# Antibody Fv designs against a Burkholderiales HEAT-repeat lyase

The target is a lyase containing a HEAT-repeat domain, from Burkholderiales.

Target sequence, possibly a single domain: MQEADNSKIRDLLWLNLQESEDDVRGEALMGLAFRKDKRIIPVLLELLDDDCRIFELNAAESIASPLLLERLNTIEKSVAGDDSIDSYWYRCLVDAIAKCSHTHIQEQPSLLGT

Starting Fv, numbered sequentially along each chain: VH: EVQLVESGGGLVQPGKSLKLSCEASGFDFSLHSMHWVRQAPGRGLESVAYINSYGDRTKYADAVKGRFTVSRDNAKNLLFLQMNILKSEDTAMYYCARLDLDSAYWGQGTMVTVSS VL: DIQMTQSPSSLPASLGDRVTINCQASQDIGEFLNWYQQKPGKAPKLLIYYADSLEDGVPSRFSGSGSGRDSSFTISSLESEDIGSYYCQQTLNSFTTFGPGTKLEIK

Folding the sequences together gives this model.
């Protein structure tokens, strides 16, 4: 089923995520992120750092979980003002922060009426 | 079938060292993060050490940092815990564990007793 | 590290009772929380993963719920084989941590 997200597709992507260091693992991570598979959130917390790949940042943007915000903000603070950081990589980081922050704001309870 | 078998426990004096081993079988060891978890007699579970599948990332409980070292040999399916400068509060059953998000596998444990 | 607490620490209960154990995390962990049962002299056994999913072979009288910082574990009707200690575990961080445990006793 080309258009369907189902447990077999997600299980195959999960297996590929565990078996490879290369572009196959990155594609598996992105495939799981597009399908909103929350199992990748702990994986992203392990992989995200100031030297991680674009795959990790794009997956963080796609899964858009507020659970990633503290890690992403810490990375941003550690690289702020560092001219050696690739500008596209930094933009991906900022986009991930923005998406995770937008989800966090929408999940916050209203303060009106208290 | 997943099996984890710890060894190397025993009675040791304070300040001495001990190295625990765990032999893994029934799964591809090189694809999984591994954990050491201890339990003092009559007490709760306490995570001691974590090591990722490649062995290049490790984490430790504050109580053992600088004294304990986790390592792995993926070619031999072995997990290790080097315990230096042992203290009486390190007395516990030590479990080798594979702790996935949705499954868990534990060894039988090996007892370490630190006593004069 | 993510600190975990549990309440109560000891829980005497009668057969057939509904039993609830609570767990709190020091930060938001979403649904990344598991529950274990440990019987004396045995390694822990996973009962519940992702806060509310039953491990295969676990009786349906066991259930879990919660998200964020607060989670709970329930036995709908206590049986004698349910005696033991129960631990919550956060699975968000690779350095996983456990609650201090709840000893469940038949009174």
């Amino acid at each position: 089923m080309q258009e369907a997200d189902n447990s077999k597709i997600r299980d195959l992507l999960w297996l590929n995520l565990q078996e490879s260091e290369d572009d196959v693992r990155g594609e598996a991570l992105m495939g799981l992120a597009f399908r909103k598979d929350k199992r990748i959130i702990p994986v992203l917390l392990e992989l995200l750092d100031d030297d991680c790949r674009i795959f990790e940042l794009n997956a963080a943007e796609s899964i858009a979980s507020p659970l990633l915000l503290e890690r992403l903000n810490t990375i941003e603070k550690s690289v702020a003002g560092d001219d050696s950081i690739d500008s596209y990589w930094y933009r991906c980081l900022v986009d991930a922060i923005a998406k995770c922050s937008h989800t966090h704001i929408q999940e916050q309870p209203s303060l009106l009426g208290t | 079938e997943v099996q984890l078998v710890e060894s190397g426990g025993g009675l040791v004096q304070p300040g001495k060292s001990l190295k625990l081993s765990c032999e893994a079988s029934g799964f591809d060891f090189s694809l999984h993060s591994m954990h050491w978890v201890r339990q003092a007699p009559g007490r709760g579970l306490e995570s001691v050490a974590y090591i990722n599948s490649y062995g290049d990332r490790t984490k430790y409980a504050d109580a053992v940092k600088g004294r304990f070292t986790v390592s792995r040999d993926n070619a031999k399916n072995l997990l290790f815990l080097q315990m230096n400068i042992l203290k009486s509060e390190d007395t516990a059953m030590y479990y080798c564990a594979r702790l996935d998000l949705d499954s868990a596998y534990w060894g039988q444990g090996t007892m370490v007793t630190v006593s004069s | 590290d993510i600190q975990m607490t549990q309440s109560p620490s000891s829980l005497p209960a009668s057969l057939g009772d509904r039993v609830t154990i609570n767990c709190q995390a020091s930060q938001d962990i979403g649904e990344f929380l598991n529950w274990y049962q440990q019987k004396p002299g045995k390694a822990p056994k996973l009962l519940i993963y992702y806060a509310d999913s039953l491990e295969d072979g676990v009786p349906s009288r066991f259930s879990g719920s919660g998200s964020g910082r607060d989670s709970s574990f329930t036995i709908s009707s206590l049986e004698s084989e349910d005696i033991g200690s129960y631990y919550c575990q956060q699975t968000l961080n690779s350095f996983t941590t456990f609650g201090p445990g709840t000893k469940l006793e038949i009174k």

All structures and effects on binding described here were predicted by computer, and none was measured.

1. Asparagine in place of heavy-chain Leu101 was predicted to destabilize the complex. In CDR-H3, the leucine had rested against target Arg39 and Pro42, which asparagine only grazed. A salt bridge appeared between light-chain Glu31 and target Lys38, but apparently could not make up for the lost nonpolar contact. Leucine stayed.

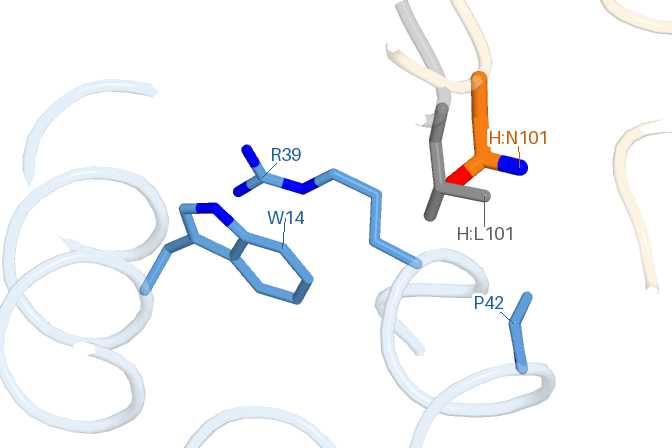
Asparagine (orange) in place of heavy-chain Leu101 (gray), with target Trp14, Arg39 and Pro42 in blue. In every panel, a dashed line is a polar contact in that particular model; the discussion ignores those that don't recur across predictions.

2. Valine in place of heavy-chain Lys59, together with isoleucine in place of light-chain Ser94, was predicted to destabilize the complex. Both original residues had engaged target Glu46, the lysine through a salt bridge and the serine through a hydrogen bond. Valine made no lasting contact, while isoleucine simply leaned on the glutamate. Losing those polar interactions may have been the cost, even though light-chain Glu31 again paired with target Lys38. Neither mutation was kept.

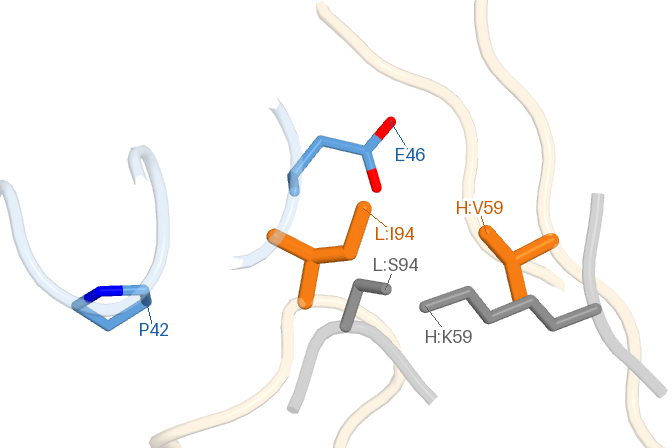
Isoleucine in place of light-chain Ser94 and valine in place of heavy-chain Lys59, with target Pro42 and Glu46.

3. With phenylalanine in place of heavy-chain Leu31, predicted stability was essentially unchanged. The ring lay against target Glu19 in the same role as this CDR-H1 leucine, so the extra bulk found no new partner. The starting Fv remained the best design so far.

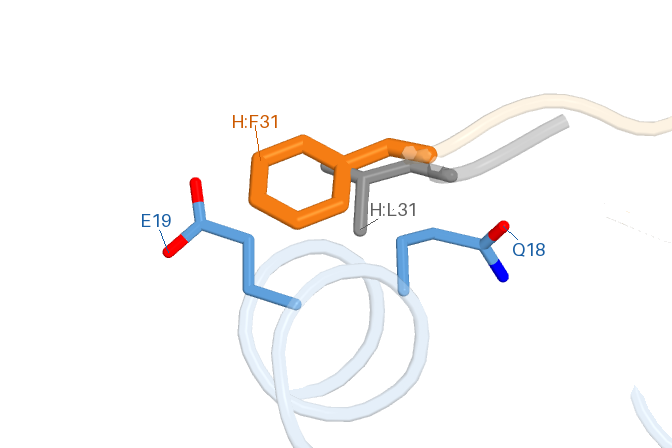
Phenylalanine in place of heavy-chain Leu31, with target Gln18 and Glu19.

4. This design combined methionine in place of heavy-chain Leu31 with glutamate in place of heavy-chain Arg57, and was predicted to destabilize the complex. Methionine reached target Gln18 as well as Glu19, and light-chain Ser94 settled against target Glu46. Arg57, however, had given Glu46 a salt bridge and a hydrogen bond to its backbone, and glutamate put a like charge there instead. Repulsion was the likelier culprit, though it was not tested alone. Both mutations were dropped.

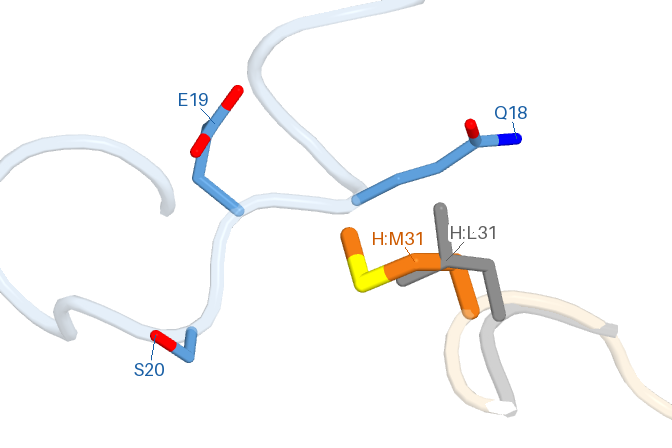
Methionine in place of heavy-chain Leu31, with target Gln18, Glu19 and Ser20.

5. Two light-chain mutations, tyrosine in place of Phe32 and arginine in place of Tyr50, were predicted to destabilize the complex severely and were discarded. The new tyrosine preserved the phenylalanine's contacts with target Lys38, Ile41, Pro42 and Leu67, adding a hydrogen bond to the Lys38 backbone. Arginine lost only a faint contact with target Arg39. These contacts do not explain so large a penalty, although an added positive charge near Lys38 and Arg39 may have contributed.

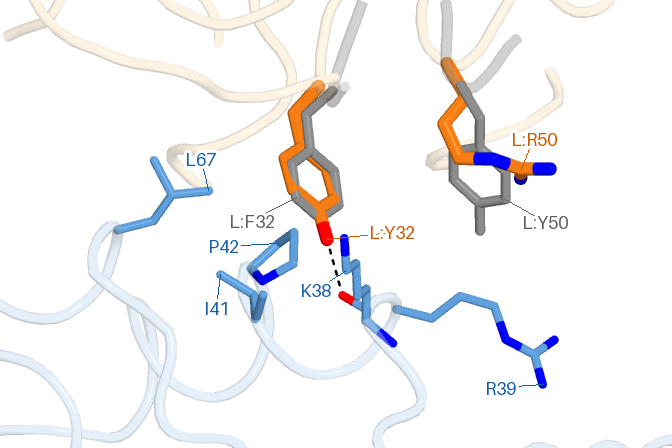
Tyrosine in place of light-chain Phe32 and arginine in place of light-chain Tyr50, with target Lys38, Arg39, Ile41, Pro42 and Leu67.

6. Aspartate in place of light-chain Glu31 was predicted to stabilize the complex. In the starting Fv, this CDR-L1 glutamate had only brushed target Lys38, whereas aspartate formed a salt bridge with it. The shorter, less flexible side chain probably held its charge in a better position. Heavy-chain Ser53 also gained a hydrogen bond to target Gln18. This became the best design so far.

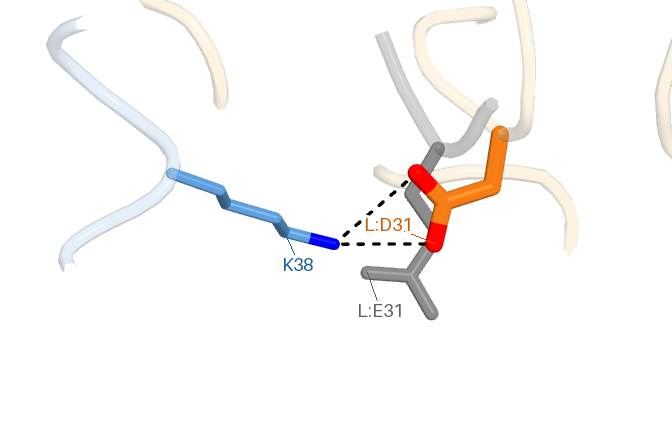
Aspartate in place of light-chain Glu31, with target Lys38.

7. Serine in place of light-chain Asp52 and glutamine in place of light-chain Ser53 left predicted stability about where it was. Neither CDR-L2 position had a persistent contact with the target before or after, which probably explains the indifference. The pair was not carried forward.

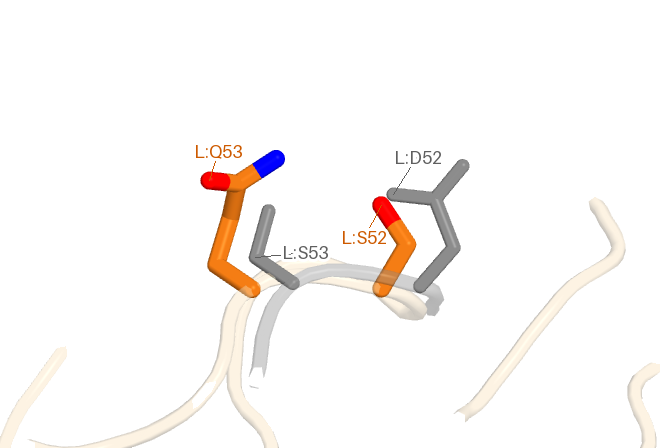
Serine in place of light-chain Asp52 and glutamine in place of light-chain Ser53, with no target residue near enough to show.

8. Methionine in place of heavy-chain Tyr54 made no appreciable difference to predicted stability. It took over the tyrosine's contact with Ser20, in a loop of the target, while the hydrogen bond from heavy-chain Ser53 to target Gln18 disappeared. A flexible side chain seemed able to stand in for the ring without improving on it, and tyrosine was retained.

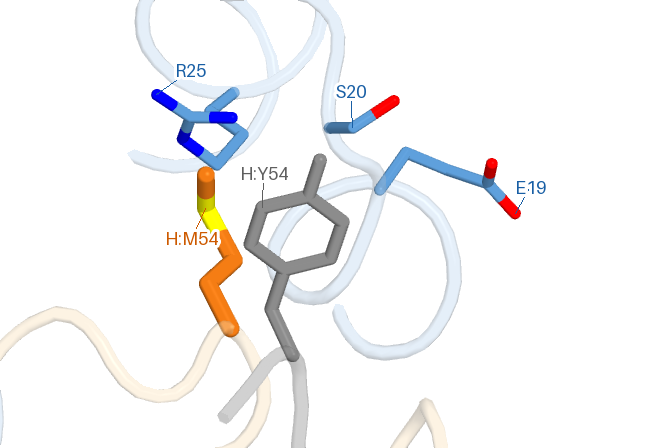
Methionine in place of heavy-chain Tyr54, with target Glu19, Ser20 and Arg25.

9. Lysine in place of heavy-chain Ser53, paired with asparagine in place of light-chain Leu92, was predicted to destabilize the complex greatly. The serine had hydrogen-bonded to target Gln18, and the leucine had sat against target Leu45. No reliable binding arrangement emerged, so the new contacts could not be read. Crowding by the long lysine or the loss of a hydrophobic contact could each have been responsible. Design 6 remained the best design so far.

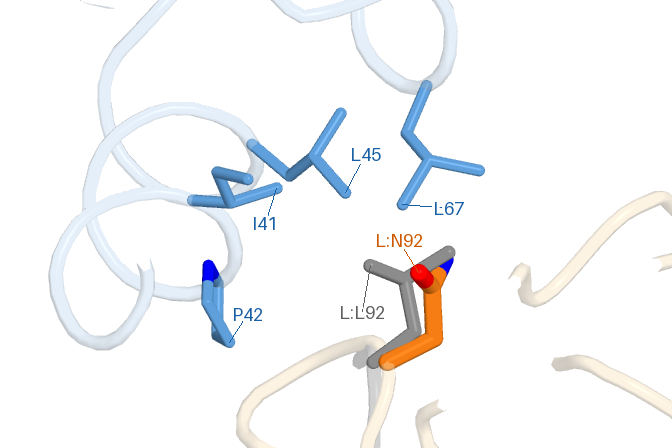
Asparagine in place of light-chain Leu92, overlaid on the earlier design's pose, with target Ile41, Pro42, Leu45 and Leu67.

10. In light-chain CDR-L3, leucine in place of Asn93 and valine in place of Ser94 were together predicted to stabilize the complex. The asparagine had lacked a regular partner, and the serine by now made only marginal contact with target Glu46. Leucine reached target Leu45, and valine fitted against Pro42 and Glu46. Covering more of this helix with nonpolar side chains plausibly gave the gain, though the two contributions could not be separated. Both mutations entered the best design so far.

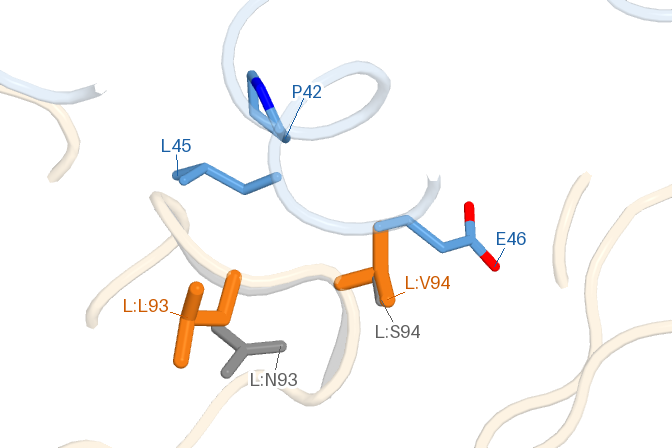
Valine in place of light-chain Ser94 and leucine in place of light-chain Asn93, with target Pro42, Leu45 and Glu46.

11. Asparagine in place of heavy-chain Arg57 and lysine in place of light-chain Asp31 were predicted to destabilize the complex sharply. The arginine had lain along target Glu46 and Leu47, and the aspartate had bridged to target Lys38. The variant could not be placed on the target with confidence. Turning an ion pair into facing positive charges is a plausible cause, as is shortening the arginine. Neither mutation was retained.

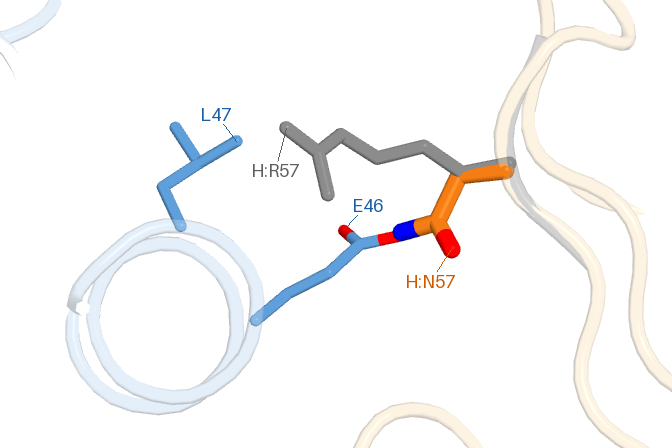
Asparagine in place of heavy-chain Arg57, overlaid on the earlier design's pose, with target Glu46 and Leu47.

12. Two heavy-chain mutations in CDR-H2, asparagine in place of Ser53 and phenylalanine in place of Tyr54, were predicted to stabilize the complex. Asparagine maintained the serine's hydrogen bond to the backbone of target Gln18. Where tyrosine had touched target Ser20 and Glu21, phenylalanine nestled among Gln18, Glu19, Glu21 and Arg25. The pair may have let the ring seat more fully against the nonpolar portions of these side chains. This was now the best design so far.

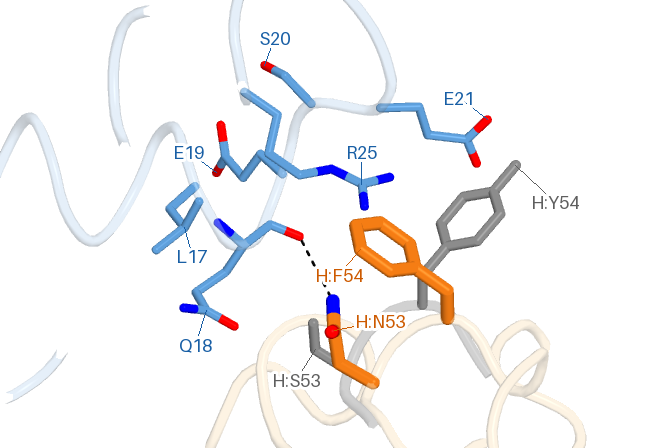
Phenylalanine in place of heavy-chain Tyr54 and asparagine in place of heavy-chain Ser53, with target Leu17 to Glu21 and Arg25.

13. A design with valine in place of heavy-chain Leu101 and isoleucine in place of light-chain Gly30 was predicted to destabilize the complex substantially. Valine still met target Arg39 but no longer reached Pro42. Isoleucine made fuller contact with target Leu67 than glycine had, while light-chain Asp28 lost its own contact there. As in design 1, position 101 seemed to need leucine's nonpolar reach, although replacing glycine might also have strained CDR-L1. The pair was set aside.

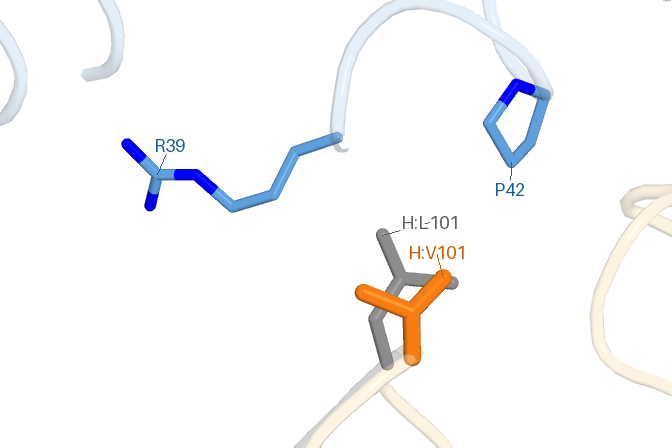
Valine in place of heavy-chain Leu101, with target Arg39 and Pro42.

14. On the light chain, asparagine in place of Asp28 and serine in place of Leu92 were predicted to destabilize the complex. Asparagine preserved the contact with target Leu67. Leucine had spanned target Leu45 and Leu67, whereas the small, polar serine only skimmed Pro42 and Leu45. Uncovering that hydrophobic patch was the more likely cause, and would fit design 9 too. Both original residues stayed.

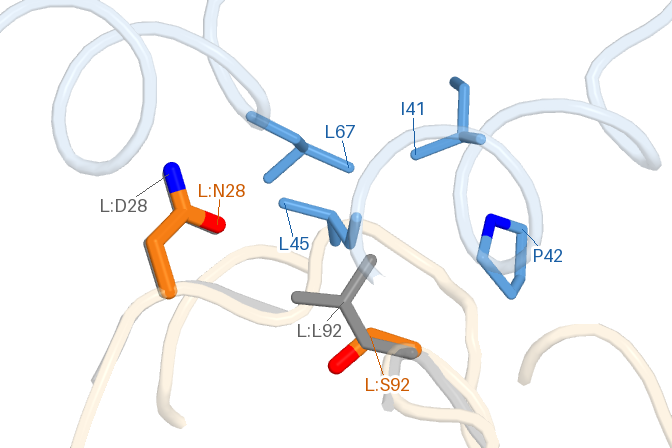
Serine in place of light-chain Leu92 and asparagine in place of light-chain Asp28, with target Ile41, Pro42, Leu45 and Leu67.

15. Aspartate in place of heavy-chain Tyr50 was predicted to destabilize the complex. The tyrosine had both flanked target Glu46 and hydrogen-bonded to it, and aspartate did neither. Heavy-chain Arg57 and Lys59 regained salt bridges to Glu46, but these apparently could not replace the ring and its hydroxyl. Tyrosine was kept.

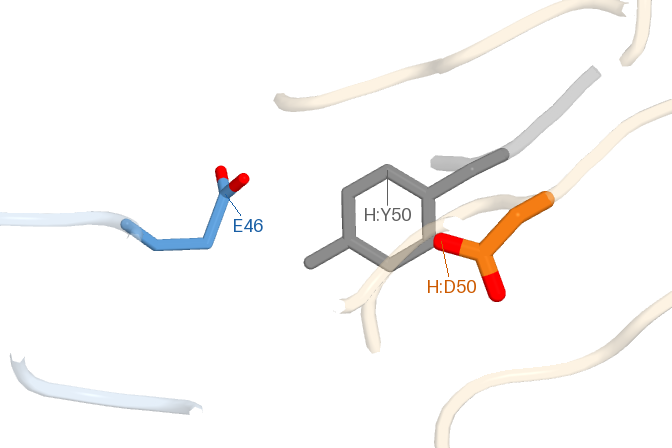
Aspartate in place of heavy-chain Tyr50, with target Glu46.

Design 12 was the best overall, with a confidently modelled interface and a complex predicted to be far more stable than the starting one. It carried the new heavy-chain Asn53 and Phe54 and light-chain Asp31, Leu93 and Val94.

Final sequence: VH: EVQLVESGGGLVQPGKSLKLSCEASGFDFSLHSMHWVRQAPGRGLESVAYINNFGDRTKYADAVKGRFTVSRDNAKNLLFLQMNILKSEDTAMYYCARLDLDSAYWGQGTMVTVSS VL: DIQMTQSPSSLPASLGDRVTINCQASQDIGDFLNWYQQKPGKAPKLLIYYADSLEDGVPSRFSGSGSGRDSSFTISSLESEDIGSYYCQQTLLVFTTFGPGTKLEIK

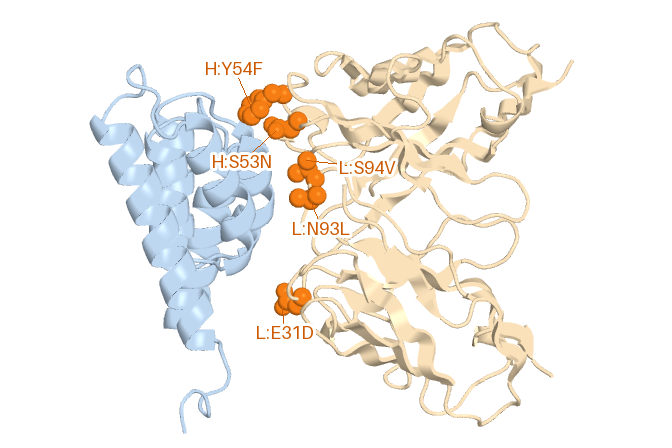
The whole final complex, with the target in pale blue, the Fv in pale orange and the side chains that differ from the start as orange spheres.

For this target, the predictions favor nonpolar cover over Ile41, Pro42, Leu45 and Leu67, supplied by light-chain Phe32, Leu92, Leu93 and Val94, with heavy-chain Leu101 spanning target Arg39 and Pro42. They favor a short acidic side chain at light-chain 31 for target Lys38, and heavy-chain Tyr50, Arg57 and Lys59 around target Glu46. At the target's Gln18 to Arg25 stretch, the preferred heavy-chain combination was a compact hydrogen-bonding residue at 53 with phenylalanine at 54, alongside a hydrophobic residue at 31.

The predictions argue against acidic residues near target Glu46, basic ones near target Lys38 and Arg39, and smaller or polar replacements for heavy-chain Leu101 or light-chain Leu92. Much of this rests on paired mutations, so the preferences are firmest at heavy-chain 50 and 101 and light-chain 31, where single mutations shifted the predicted stability.